# Design review: a nanobody against a Bradyrhizobium elkanii DUF2190 protein

The target was a DUF2190 family protein from Bradyrhizobium elkanii, possibly a single domain of it. Its site combined short stretches of strand with several loops.

Target sequence: MRRREAGHLGFPSCSHSTSRASIAHPKITHMKNQTQKGDAVTVVAPAGGMVSGNGYLFGSMFGIAAETVAAGVSTTLWLVGCYTLPKNSAEAWTFGALIYWDPVTNGGQCTITPGTLKKIGVATAAASNPSPTGNVRLNGVFTS

Starting nanobody: EVQLVESGGGLVQAGGSLRLSCVASGIIISLYLIAWYRQPPGNERDWVATIRGGFTDYADSVKGRFTVSRDNAKNTLYLQMNSLEPEDTATYYCWDFNHDIWGQGTLVTVSS

Co-folded model of the target and the binder:
């Protein structure tokens, strides 16, 4: 019970409503193939480990490390959300600009220059030129 | 628990040099992106320089005059400031990007 949400509990509006259980209507079923919500996944930290708050690219999957861990340790990688990330300092960003990940320059940074880089999301604020960081909403989806 | 403490500020004549220090506790400074910012009197904080691992980056206004470096044994970040000008007068801060922690700042005054 818990009433916090008009949407139900299944179902939200509350009166009570006579109980419908005795009517022999559809049984509530739960999906059985969901293994997790997918906002984050478990990864094994690569050589060099991972640092909390840094961005990492695993193949076509980009996310933010939840923890600072040594190489070989299993940890959480956040795939969605809004983050402040290092950026190409010589770029100005506008709200909504497409953001790409350069995994090499300065140890990994965002850029508005697509080249062959993976698109990771959009800018959620303007950023000046020069500035060392920018705000990005991660798309949670990879492009090849 | 995580702290950054800046020191080394003071009064210097134009053309002079100063070396600022940022001592970290509660973190291993070499693991993180650390930046120097400065706040001129009556103005907003401006980015100065960044260090991350072996990589450094600088605002154009300080390139060639300022150098950031790190002493891992002392868990300390340095900002070497050369050829100082009155426009460099500001309170200088170090900032840990990964923890969003600022130091208290150290004042640099450059007299003409």
């Amino acid at each position: 019970m818990r009433r916090r949400e008009a949407g139900h509990l299944g179902f939200p509006s509350c009166s009570h409503s006579t109980s419908r259980a005795s009517i022999a209507h559809p049984k509530i079923t739960h999906m059985k193939n969901q293994t997790q919500k997918g906002d984050a996944v478990t990864v094994v930290a690569p050589a060099g480990g991972m640092v909390s708050g840094n961005g990492y690219l695993f193949g076509s999957m980009f996310g933010i490390a939840a923890e600072t861990v040594a190489a070989g340790v299993s940890t959480t990688l956040w795939l969605v959300g809004c983050y402040t990330l290092p950026k190409n300092s010589a770029e100005a960003w506008t709200f909504g600009a497409l953001i790409y990940w350069d995994p090499v320059t300065n140890g990994g940074q965002c850029t508005i220059t697509p080249g062959t880089l993976k698109k990771i999301g959009v800018a959620t604020a303007a950023a000046s030129n020069p500035s060392p960081t920018g705000n990005v909403r991660l798309n949670g989806v990879f492009t090849s | 628990e995580v702290q950054l403490v800046e020191s080394g500020g003071g009064l210097v004549q134009a053309g002079g040099s100063l070396r600022l220090s940022c001592v970290a506790s509660g973190i291993i400074i070499s693991l993180y992106l650390i930046a120097w910012y400065r706040q001129p009197p009556g103005n907003e904080r401006d980015w100065v320089a960044t260090i991350r691992g072996g990589f450094t980056d600088y605002a154009d206004s300080v390139k060639g005059r300022f150098t950031v470096s790190r002493d891992n044994a002392k868990n300390t970040l340095y900002l070497q400031m050369n050829s100082l000008e009155p426009e460099d007068t500001a309170t200088y801060y170090c900032w840990d990007f990964n923890h969003d922690i600022w130091g208290q700042g150290t004042l640099v005054t450059v007299s003409s």

Numbering runs sequentially along each chain and follows no antibody scheme. In the starting model, the binder's CDR3 placed Phe97 against target Thr84, Leu85, Pro86 and Thr133, and Trp95 against Thr133, while its Asn98 hydrogen-bonded to target Asn54 and the Ser52 backbone. From CDR1, Tyr32 met target Val51 and Leu33 met target Pro86. From CDR2, Arg52 bonded to the backbone of target Gly108, Phe55 lay on target Asn106 and Gly107, and Asp57 bonded to target Ser89. In the framework, Trp47 covered target Ser89, Pro130, Ser131 and Pro132, and Tyr37 also touched Pro132.

Nothing was measured in a laboratory: all structures and outcomes were computed. Each variant was compared with the parent sequence, meaning the best design at that point.

## Tyr32Trp/Arg52Trp/Phe97Leu

After Tyr32Trp/Arg52Trp/Phe97Leu, the complex was predicted to form far less readily. In the parent sequence, these positions engaged target Val51, the Gly108 backbone and the strand patch around Pro86, respectively. The variant could not be placed reliably, so its contacts were unknown. Tryptophan lacks arginine's flexible reach and leucine covers less surface than phenylalanine, but no single swap could be blamed.

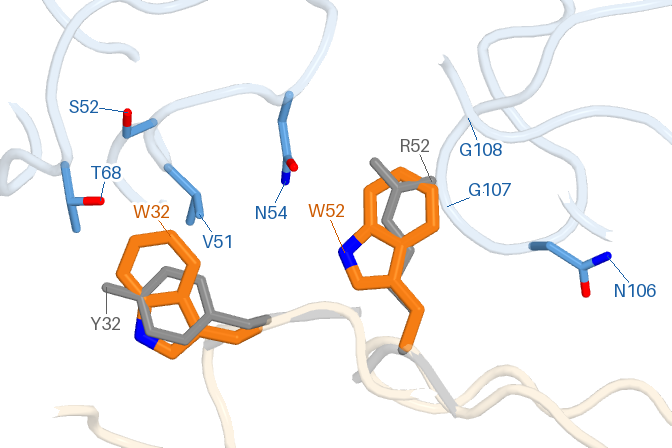
Arg52Trp and Tyr32Trp overlaid on the parent pose near target Val51 and Asn106 to Gly108, with old side chains gray, new ones orange and target residues blue. In every panel, a dashed line is a polar contact in that particular model; some don't hold up in repeat predictions, and the text doesn't count them.

## Ser30Ala/Leu33Met/Ile34Met

The Ser30Ala/Leu33Met/Ile34Met variant was expected to bind better, and it became the parent sequence. Binder positions 30 and 34 had no consistent contact before or after. Met33 rested on target Pro86 as leucine had, while binder Arg52 gained contact with Pro86 and a hydrogen bond to the target's Asn106 backbone. Flexible, unbranched methionine may have let the arginine settle, although the other two swaps could also have helped by shaping CDR1.

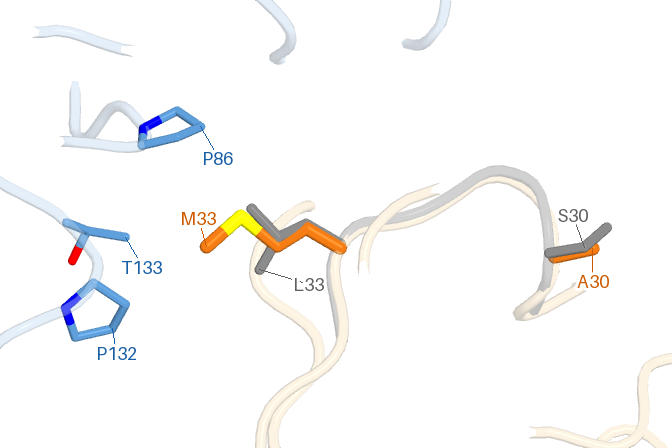
Leu33Met and Ser30Ala, shown with target Pro86, Pro132 and Thr133.

## Asp57Phe

When assessed, Asp57Phe fell far below the parent sequence in predicted binding. The CDR2 aspartate had hydrogen-bonded to target Ser89. Phenylalanine lay against target Asn106 instead, and binder Phe55 lost its contact with target Gly107. This single swap suggested that a ring was a poor substitute for a small polar partner beside the serine.

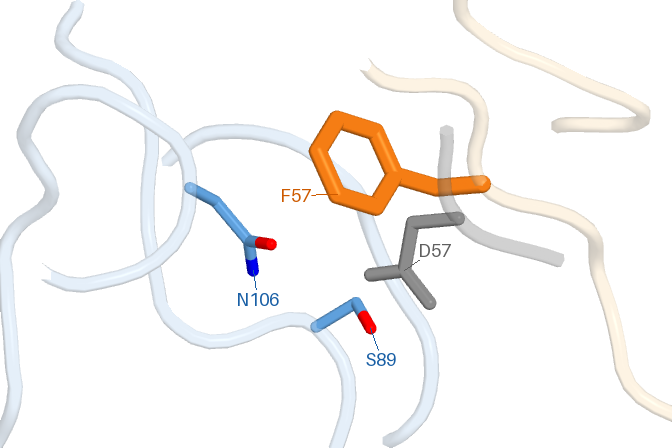
Asp57Phe beside target Ser89 and Asn106.

## Arg52His/Phe55Leu/Phe97Met

For Arg52His/Phe55Leu/Phe97Met, the computed verdict was greatly weakened binding. Binder Arg52 and Phe55 had held the target loop from Asn106 to Gly108, and Phe97 had covered the strand patch. No dependable arrangement emerged for the variant. Histidine may have been too short to reach the loop backbone, and two flat aromatic faces disappeared at the same time.

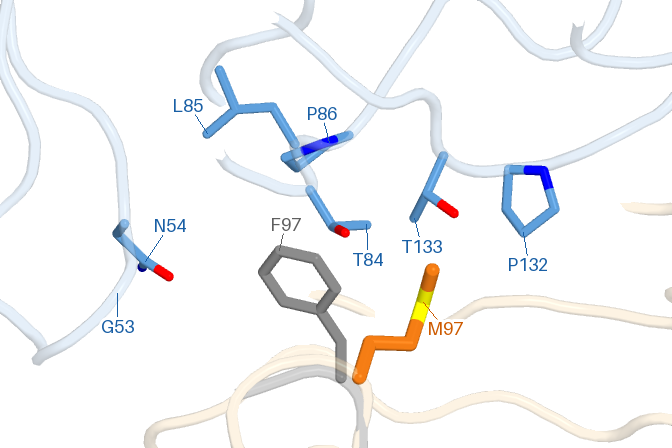
Phe97Met overlaid on the parent pose among target Thr84, Leu85, Pro86 and Thr133.

## Leu31Tyr/Asp57Glu/Asn98Arg

With Leu31Tyr/Asp57Glu/Asn98Arg, the binder's modelled grip was far worse. In CDR1, Leu31 had only grazed target Val51 and Thr68, whereas tyrosine rested on Thr68. Glu57 kept the bond to target Ser89 and both touched and bonded to target Asn106. Arg98 kept the bond to the target's Ser52 backbone and met Gly53, but lost the bond to Asn54. Binder Met33 also reached target Pro132 and Thr133.

Added contacts therefore did not ensure a better prediction. The lost Asn54 bond or the strain of fitting three longer side chains might have outweighed them.

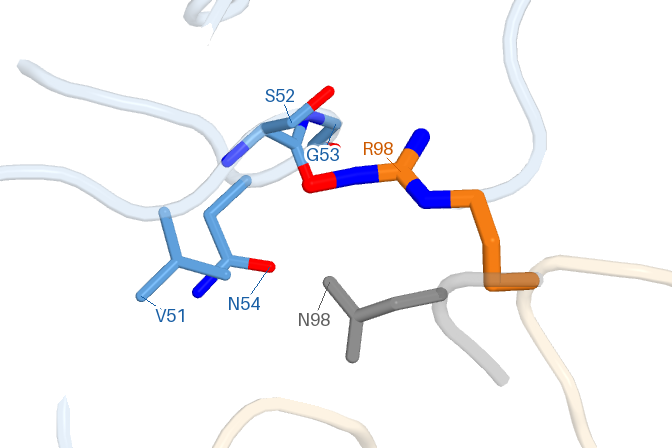
Asn98Arg beside target Val51, Ser52, Gly53 and Asn54.

## Met33Lys/Phe55Thr/Ala59Gly

Once the binder carried Met33Lys/Phe55Thr/Ala59Gly, its complex was predicted to assemble much less readily. Met33 had lain on target Pro86, Phe55 had covered target Asn106 and Gly107, and CDR2's Ala59 had brushed target Pro130. The variant's placement was uncertain. A charge beside the nonpolar Pro86 ring was one plausible cost, and reduced packing surface at the other two positions was another.

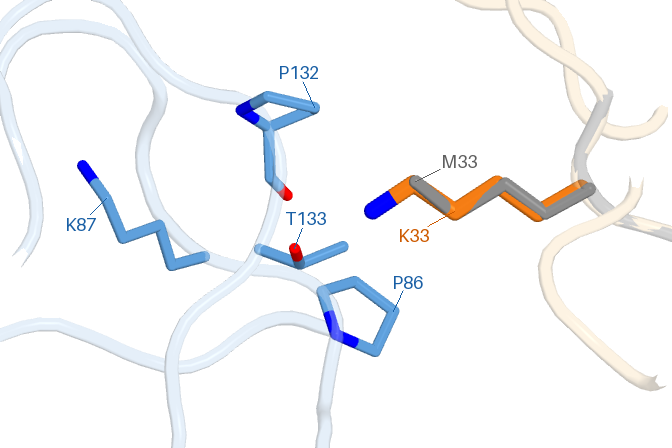
Met33Lys overlaid on the parent pose near target Pro86, Lys87, Pro132 and Thr133.

## Gly54Arg

The Gly54Arg variant was expected to bind about as well as the parent sequence, and it was not kept. Neither glycine nor arginine at this CDR2 position made a lasting contact with the target, which probably explained why so large a change was tolerated.

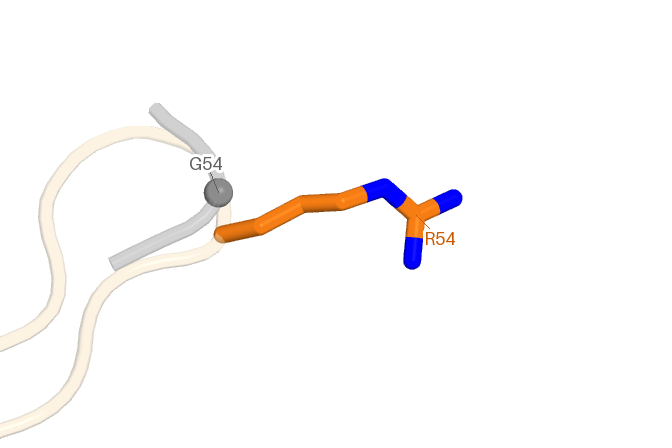
Gly54Arg on the binder, with no target residue near enough to draw.

## Asn98Tyr

On assessment, Asn98Tyr underperformed the parent sequence in predicted binding. Asparagine had bonded to both the target's Ser52 backbone and Asn54. Tyrosine bonded to Ser52 and lay on Gly53, but gave up Asn54. Although binder Met33 gained target Thr133, binder Tyr32 lost Val51 and Phe97 lost Pro86. The compact amide seemed to suit this polar stretch better than a bulky ring that disturbed neighbouring contacts.

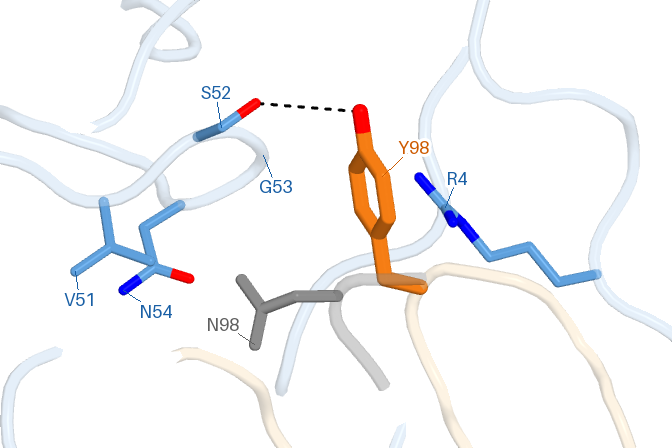
Asn98Tyr with target Arg4 and Val51 to Asn54.

## Met33Gly/Thr56Ser/Phe97Gly

The prediction for Met33Gly/Thr56Ser/Phe97Gly was a large loss of binding. Binder Met33 and Phe97 had both leaned on target Pro86, while CDR2's Thr56 had only skimmed target Asn106. No trustworthy pose resulted. The glycines removed two hydrophobic side chains and may have loosened their loops, a likelier cause than the mild serine swap, though the effects were not separated.

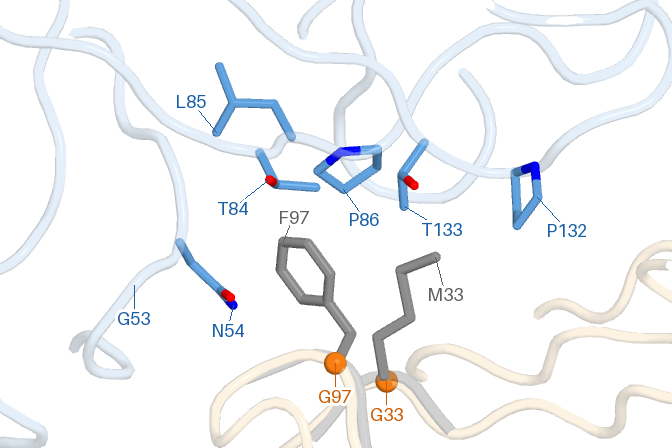
Phe97Gly and Met33Gly overlaid on the parent pose near target Thr84 to Pro86, Pro132 and Thr133.

## Arg52Asn/Phe55Gln/Phe97Trp

With Arg52Asn/Phe55Gln/Phe97Trp, the binder was predicted to hold the target far less well, and its position could not be resolved. The two amides may have failed to replace arginine's reach and phenylalanine's flat face on the target's Asn106 to Gly108 loop. Tryptophan kept position 97 aromatic but might have crowded the strand patch; it was never tried alone.

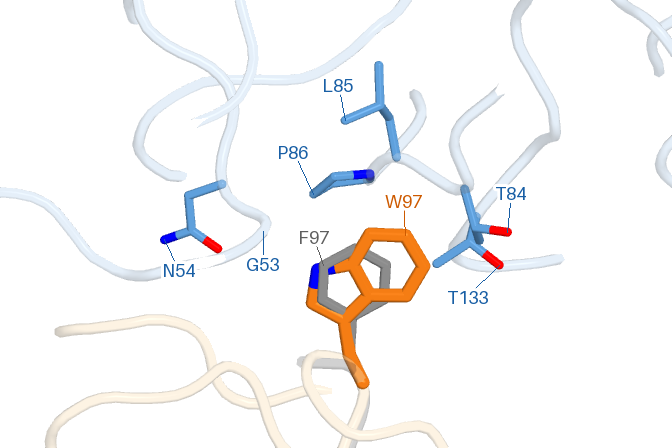
Phe97Trp overlaid on the parent pose among target Gly53, Asn54, Thr84 to Pro86 and Thr133.

## Ala59Pro

After Ala59Pro, the complex was predicted to form more readily, and this variant became the parent sequence. Alanine had scarcely reached target Pro130, whereas proline sat against it. The ring probably supplied the missing nonpolar surface, and its restricted backbone may also have steadied this end of CDR2.

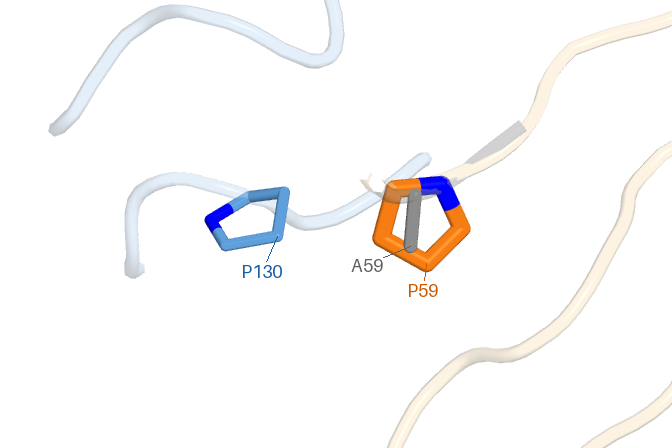
Ala59Pro beside target Pro130.

## Arg52Val/Asp57Leu/Phe97Asp

The Arg52Val/Asp57Leu/Phe97Asp variant was expected to be far less able to bind, and it yielded no reliable complex. Valine and leucine side chains could not reproduce the hydrogen bonds to the target's Asn106 and Gly108 backbone or to Ser89. Aspartate put a charge where a ring had covered target Leu85 and Pro86. Any of these reversals of polarity could have contributed.

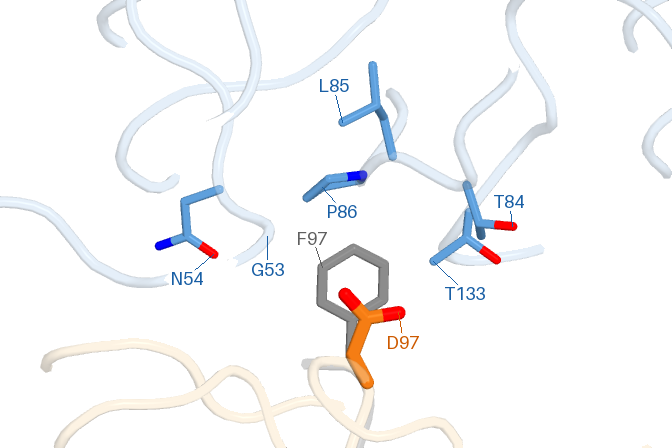
Phe97Asp overlaid on the parent pose near target Thr84, Leu85, Pro86 and Thr133.

## Gly54Arg in the Pro59 background

Assessed again with Pro59 present, Gly54Arg roughly matched the parent sequence in predicted binding. Binder position 54 still had no persistent contact with either residue in place, and the parent sequence kept its glycine.

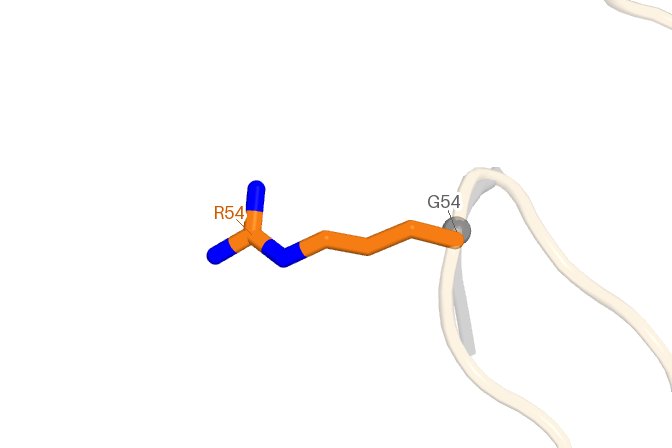
Gly54Arg on the binder, with no target residue within drawing distance.

## Ile28Thr/Tyr32Ser/Gly54Arg

For Ile28Thr/Tyr32Ser/Gly54Arg, the computed verdict was improved binding, and all three swaps entered the parent sequence. CDR1 position 28 and CDR2 position 54 made no regular contact before or after. Ser32 gave up tyrosine's contact with target Val51, but binder Leu31 now settled against that valine.

The smaller residue may have let CDR1 bring the two aliphatic side chains together. Gly54Arg had made little difference alone, which pointed toward the CDR1 swaps without distinguishing between them.

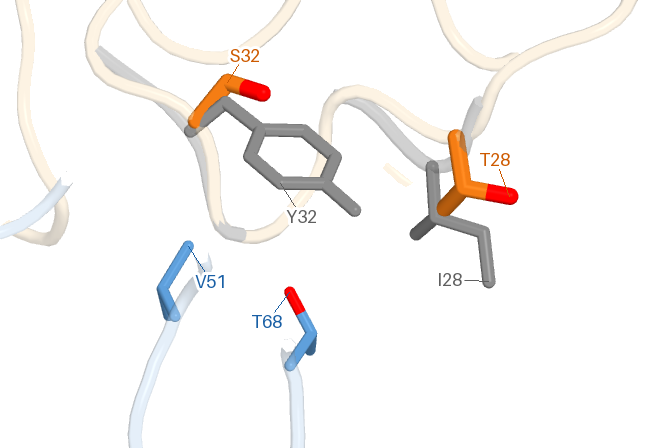
Tyr32Ser and Ile28Thr, shown with target Val51 and Thr68.

## Met33His

With Met33His, the modelled grip on the target was much poorer, and the swap was dropped. Methionine had rested on target Pro86, while histidine made only glancing contact with Pro86 and Thr133. Its rigid, more polar ring presumably could not follow the proline surface as a flexible hydrophobic chain did.

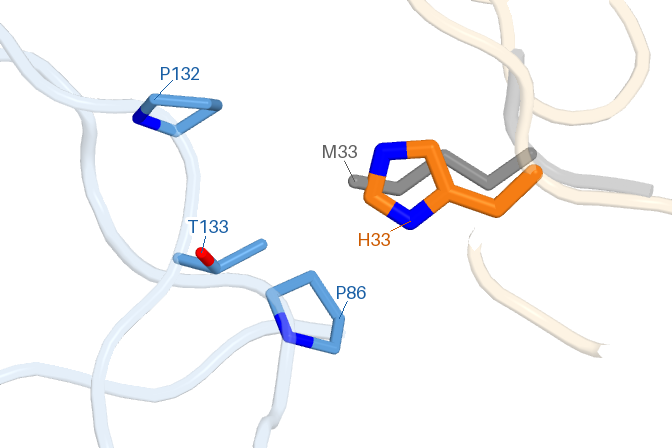
Met33His near target Pro86, Pro132 and Thr133.

## The final design and what the predictions favored

The best design carried Ile28Thr/Ser30Ala/Tyr32Ser/Leu33Met/Ile34Met/Gly54Arg/Ala59Pro. It was predicted to bind far better than the starting nanobody, and its interface was modelled with confidence.

Final sequence: EVQLVESGGGLVQAGGSLRLSCVASGITIALSMMAWYRQPPGNERDWVATIRGRFTDYPDSVKGRFTVSRDNAKNTLYLQMNSLEPEDTATYYCWDFNHDIWGQGTLVTVSS

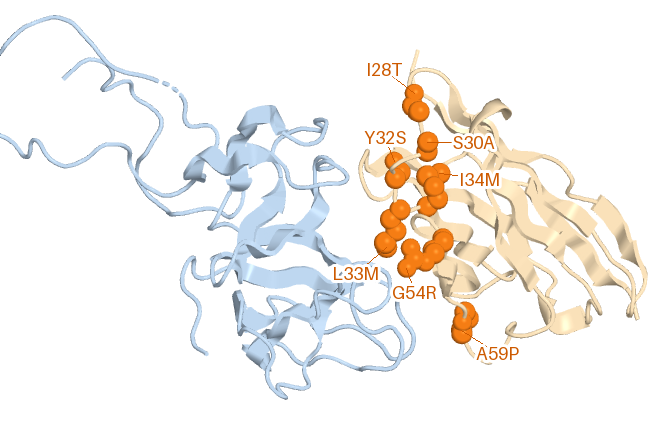
The whole final complex, with the target pale blue, the binder pale orange and side chains that differ from the start as orange spheres.

The predictions favored nonpolar cover for the target's prolines and valine: binder Phe97 on the strand patch around Pro86, flexible Met33 on Pro86, Pro59 on Pro130 and Leu31 on Val51. Binder Tyr37, Trp47 and Trp95 completed the cover from target Pro130 to Thr133, but were never varied.

At the polar parts of the site, they favored short hydrogen-bonding side chains, with binder Asp57 facing Ser89 and Asn98 facing Ser52 and Asn54. The target's Asn106 to Gly108 loop was held by aromatic Phe55 and the long donor Arg52, which retained only its Gly108 backbone bond in the final model. Every variant that replaced binder Arg52, Phe55 or Phe97 fared far worse, though always with several swaps at once, so their separate importance remained uncertain.

The predictions argued against aromatic rings at binder positions 57 and 98, histidine at 33, and replacing several contact residues together. Gains came with those anchors preserved or conservatively changed, and with swaps at the margins of the interface.